# Minibinder substitutions against 1,2-phenylacetyl-CoA epoxidase subunit D

The target is subunit D of bacterial 1,2-phenylacetyl-CoA epoxidase.

Target sequence: MAADQEALVSALKTVKDPELNVNVVDLGLVYSIQSREDEVDVEMTLTSPACPVGPEMLRSAVTALEKVEGVSKANVRLVMSPPWSPDRMSDDARDELGYF

Starting minibinder: SNERYRRARQIRADYKRDLRRAFKRLLRIDSERELRREIERMRREAARRIRRHFAAGQISEMMVMVMAWMFERMAEKVMEEWRRGR

Predicted structure:
């Protein structure tokens, strides 16, 4: 039974960029979420492959996804295309970070 | 350790506070042309400040992009407020 997409999104919302203190979903870092039976494949981006917070953030994403009911294995892959930009942030994140 | 992350967030917070104060002072300008000129001067100063923090290893590339974006969003809001008060 494939994991619920909303539950997977909610799990990823618990994973924050430690510098910005904003979750990876609202930052627009999550490019795809694909579930097949008890496995989940996620594509995430970073501003560069050498991003210092990258390994910890990717590991945190795996841990969070594997806590979701029906998930026995999560695979989180770093992708560099398309390049990230602040325009990918959700309206809530853009308002929070840029609110005057 | 988490000290670097706290410092980066403090840098962003100080930057946001300083921008808010500076942009509020610009509302006193009478001329749109002069307002735009002052915003451009502030943009160059903000860019230099951001570059210094990045070069010092204090903020990530993503934080650089967020802080630059924050400048432009505040500039837009101030232009709207300035026009509304005319």

All structures and binding effects here are computed by a model, not measured.

## Design 1: M62Q

M62, on the binder's third helix, nestles against target residues L20, L27, L29, T47 and W84. Substituting glutamine is predicted to be strongly deleterious. Q62 hydrogen bonds to T47 but leaves the leucines and tryptophan, suggesting that a polar amide is a poor match for this greasy patch.

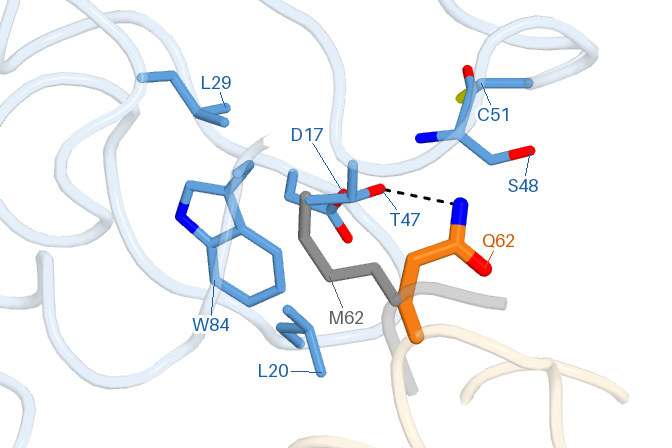
M62Q, with the old side chain gray, the new one orange and target residues including L20, T47 and W84 blue. Dashes in these pictures mark polar contacts in a single prediction; a bond that most other predictions lack is treated as absent in the text.

## Design 2: M62F

Phenylalanine replaces the same methionine on the target's leucine-rich patch. This design comes out behind the start in the prediction. The ring keeps most of the old partners and adds target L46 and C51, but misses L27. Shape apparently matters as well as hydrophobicity.

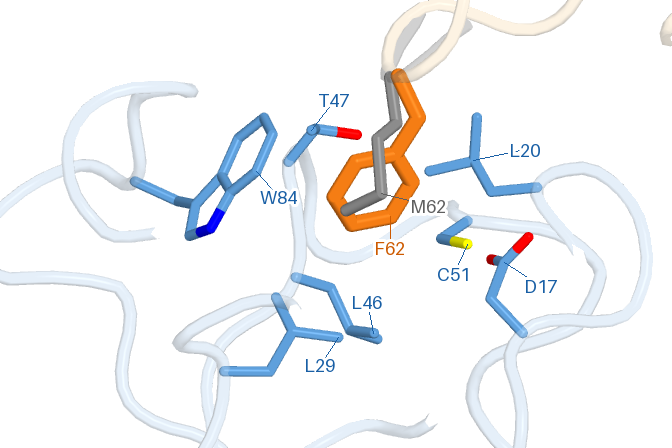
M62F with target L20, L29, L46, C51 and W84.

## Design 3: R73H

Binder R73, a third-helix residue with no consistent target contact, becomes histidine. The substitution is predicted to be neutral, and the start remains the incumbent. Histidine finds no lasting partner either, which probably explains the indifference.

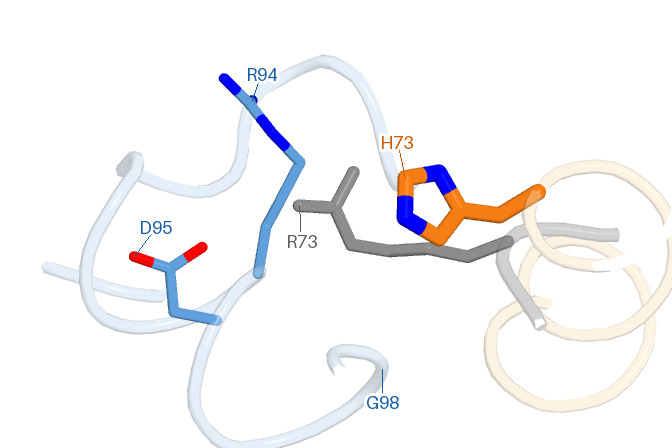
R73H with target R94, D95 and G98.

## Design 4: S60D

Aspartate replaces S60, a binder loop residue that hydrogen bonds to target E19 through both backbone and side chain. The change is computed to be unfavorable. The backbone bond survives, but the new carboxylate sits near target D17 and E19, where it is likely repelled.

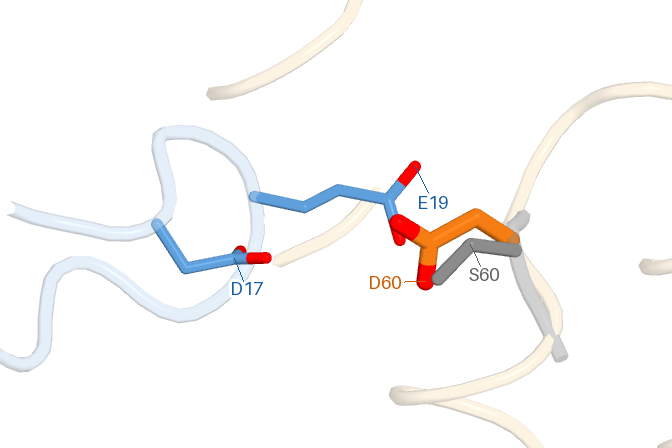
S60D with target D17 and E19.

## Design 5: I59R

In the same binder loop, I59 only grazes target E19. Arginine here is predicted to impair binding. It forms a salt bridge with E19, while binder E61 loses contact with target T47 and binder R12 reaches target L97. These contacts do not clearly explain the setback.

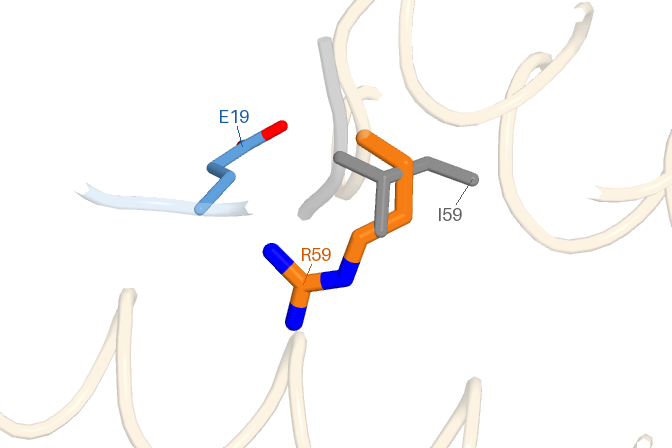
I59R with target E19.

## Design 6: M63K

Binder M63, on the third helix, lies against target E19 and L20. With lysine in its place, the design falls far behind in the prediction. K63 touches both residues and adds a hydrogen bond to the E19 backbone, so the cost may come from partly burying a charge beside the leucine.

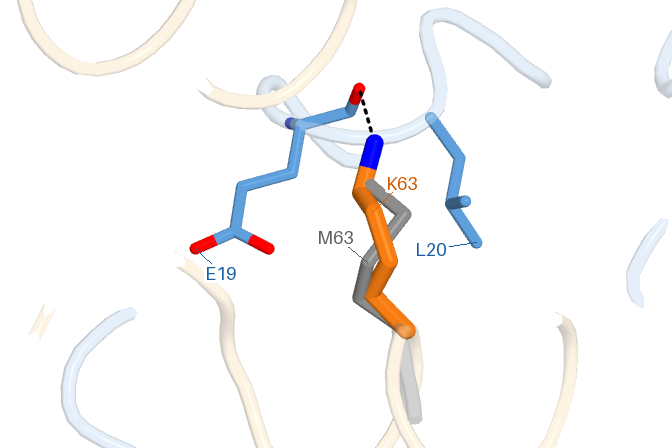
M63K with target E19 and L20.

## Design 7: S60M

Methionine takes the place of binder S60, removing the hydroxyl that bonds to target E19. This is predicted to be beneficial, and the design becomes the incumbent.

M60 keeps the backbone hydrogen bond and lies against target E19 and P52. Elsewhere, binder L19 meets target F100, and binder K16 switches its hydrogen bond from the target's Y99 backbone to that of E96. The added nonpolar contact may help, though these distant shifts could also contribute.

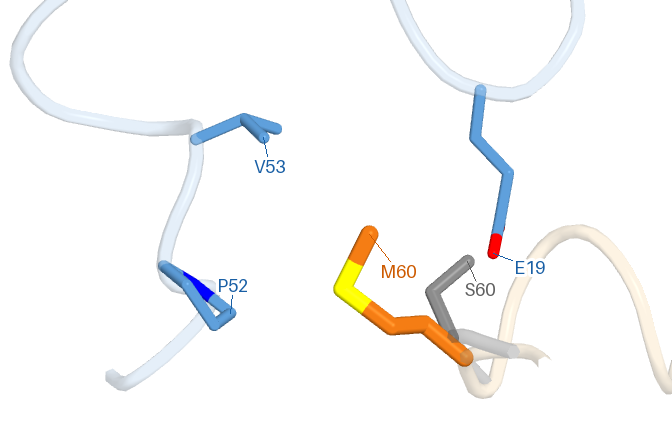
S60M with target E19, P52 and V53.

## Design 8: R9K

On the binder's first helix, R9 hydrogen bonds to the backbone of target P18 and leans on E19. Swapping it for lysine is predicted to be damaging. K9 has the same charge but no persistent contact, which suggests that arginine's reach and hydrogen-bonding geometry are what count.

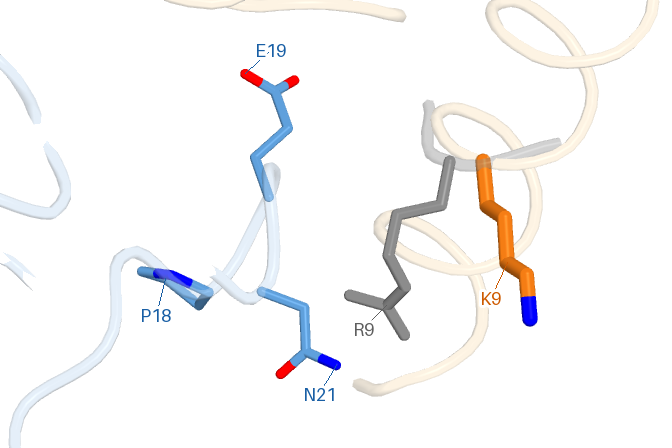
R9K with target P18, E19 and N21.

## Design 9: W69D

W69, on the binder's third helix, spreads across target P86, M89, R94, L97 and G98. Replacing it with aspartate is predicted to improve binding, so the substitution joins S60M in the incumbent.

D69 still touches P86 and now hydrogen bonds to target Y99, while binder V66 gains contact with target M89. Removing the bulky ring may let these surfaces settle together, outweighing the like charge of nearby target D87.

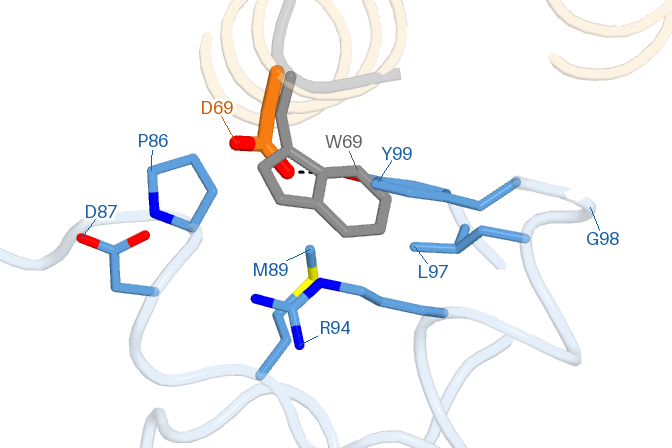
W69D with target P86, D87, M89, R94 and Y99.

## Design 10: R9L

In the incumbent, binder R9 bonds to the backbones of target P18 and E19 and also touches N21. Leucine at this position is computed to be unfavorable. It merely brushes target E19 and L20, and its side chain cannot donate hydrogen bonds. As with lysine, losing hold of the target backbone is the likely cost.

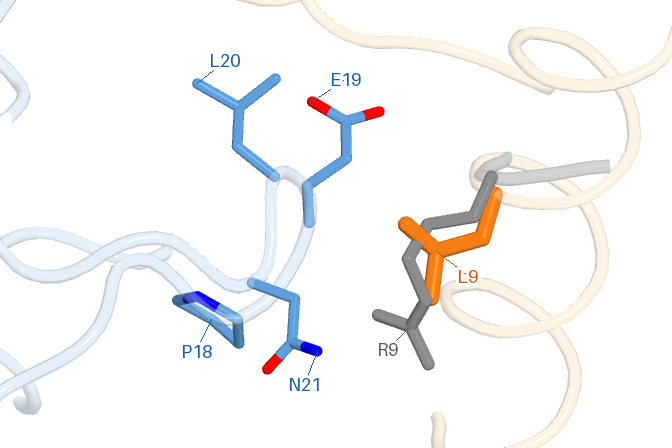
R9L with target P18, E19, L20 and N21.

## Design 11: A8F

Phenylalanine replaces A8, which sits on the binder's first helix against target E19. The substitution is predicted to be severely damaging. F8 contacts target L20 instead, and binder Y5 loses target P18, E19 and V53. The ring probably needs more room than is available and pushes this end of the helix away.

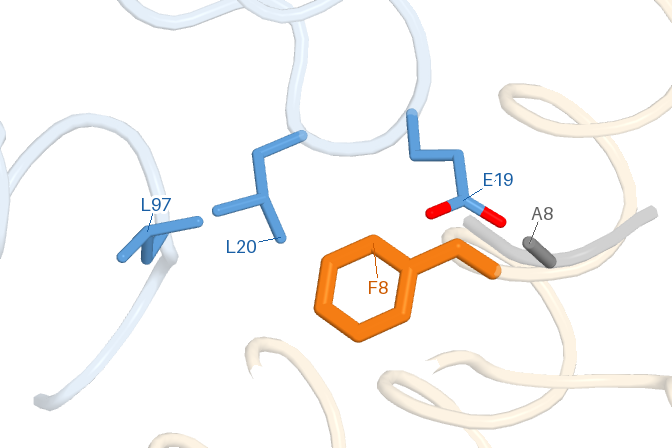
A8F with target E19, L20 and L97.

## Design 12: K16A

Farther along the first helix, binder K16 rests on target G98. Trimmed to alanine, it yields a design that comes out ahead in the prediction and takes over as the incumbent.

A16 hardly reaches G98, but binder R20 now bonds to that residue's backbone. Binder F23 meets target F100, and binder K77 bonds to the F100 backbone. A smaller side chain plausibly lets the target's tail lie closer to the binder.

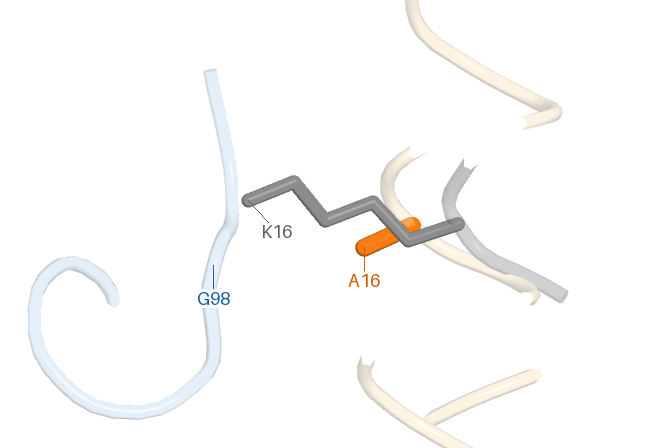
K16A with target G98.

## Design 13: M60S

Binder M60, now touching target E19, P52 and V53, reverts to serine. The reversal is predicted to be tolerated, with no clear change, and the incumbent keeps methionine. Serine regains its side-chain hydrogen bond to E19, perhaps offsetting the lost packing. Methionine's earlier advantage seems to depend on context, since W69D and K16A are now present.

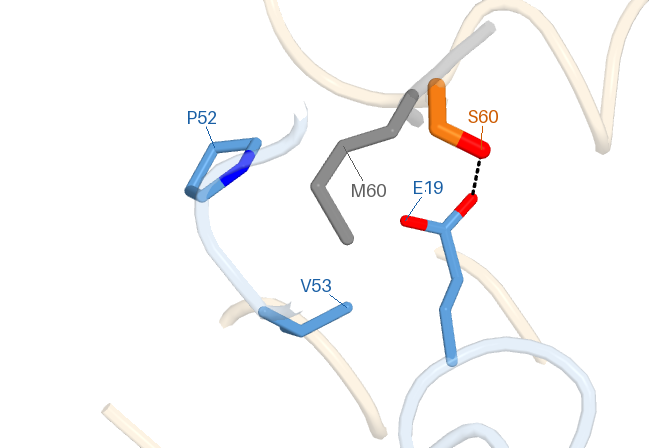
M60S with target E19, P52 and V53.

## Design 14: K77Q

K77, on the binder's third helix, touches target F100 and hydrogen bonds to its backbone. With glutamine there, the design comes out level in the prediction, and lysine stays. Q77 makes the same contacts, so the positive charge appears dispensable.

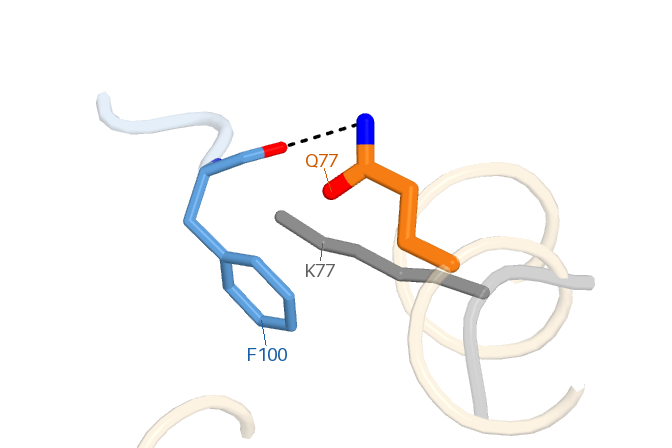
K77Q with target F100.

## Design 15: M62Y

Tyrosine replaces binder M62, still seated among target L20, L27, L29, T47 and W84. This is predicted to impair binding sharply. Y62 keeps L20 and T47 and meets target D17, but gives up L27, L29 and W84. A rigid ring with a polar tip probably cannot follow this surface as a flexible methionine does.

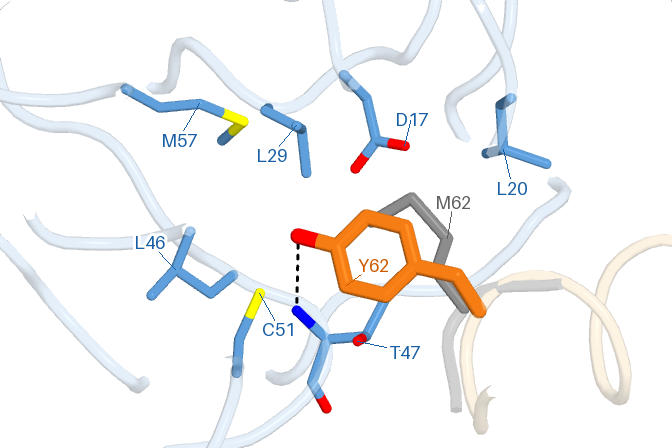
M62Y with target D17, L20, L29 and T47.

## Design 16: I59V

Binder loop residue I59, in glancing contact with target E19, is shortened to valine. The effect is predicted to be neutral, leaving the incumbent in place. V59 is just as peripheral, so the missing carbon presumably did little at the interface.

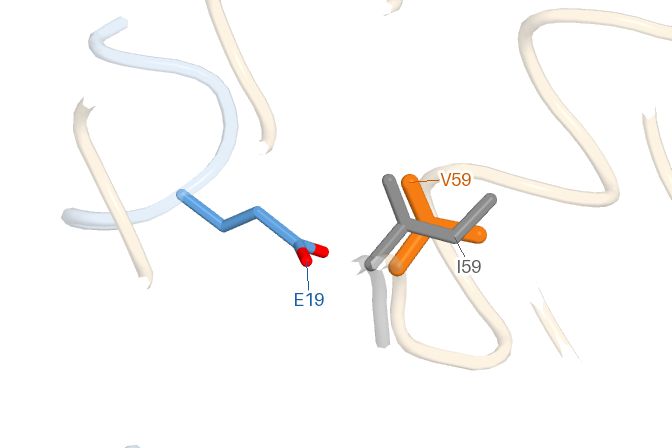
I59V with target E19.

## The final design: K16A, S60M and W69D

Design 12 is the best overall. It comes out far ahead of the start in the prediction, and its interface is modelled with confidence.

Final sequence: SNERYRRARQIRADYARDLRRAFKRLLRIDSERELRREIERMRREAARRIRRHFAAGQIMEMMVMVMADMFERMAEKVMEEWRRGR

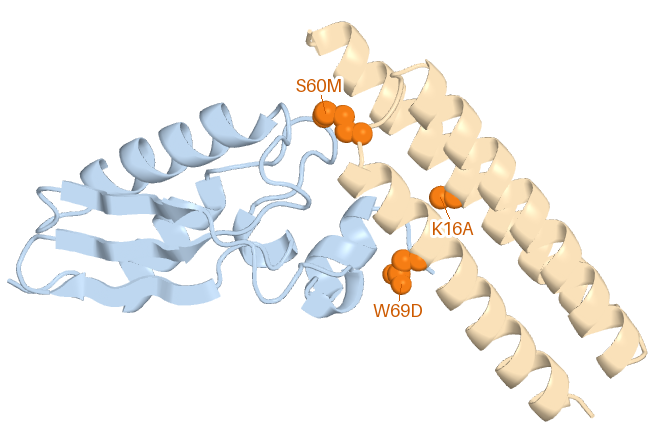
The final complex, with the target pale blue, the binder pale orange and the side chains that differ from the start as orange spheres.

## What this target wants from a binder

The predictions favor flexible, nonpolar side chains at the core of the interface: binder M62 on the target's L20, L27, L29 and W84, with M63 alongside on E19 and L20. Glutamine or an aromatic ring at 62 is disfavored, as is lysine at 63.

Around the target's E19 loop, they favor a small residue at binder position 8 and an arginine at 9 that can reach the backbone. Position 60 accepts methionine or serine in the final context, whereas aspartate was disfavored beside this acidic loop. Opposite charge alone is not enough: at 59, isoleucine or valine is preferred to a salt-bridging arginine.

Toward the target's tail, the predictions favor less bulk, with alanine at binder position 16 and a hydrogen-bonding aspartate at 69. In that arrangement, binder R20, F23, M70, M74 and K77 line target G98 to F100, and glutamine serves equally well at 77. Binder R73 also forms a salt bridge with target D87 in the final model, so its early tolerance of histidine may no longer hold.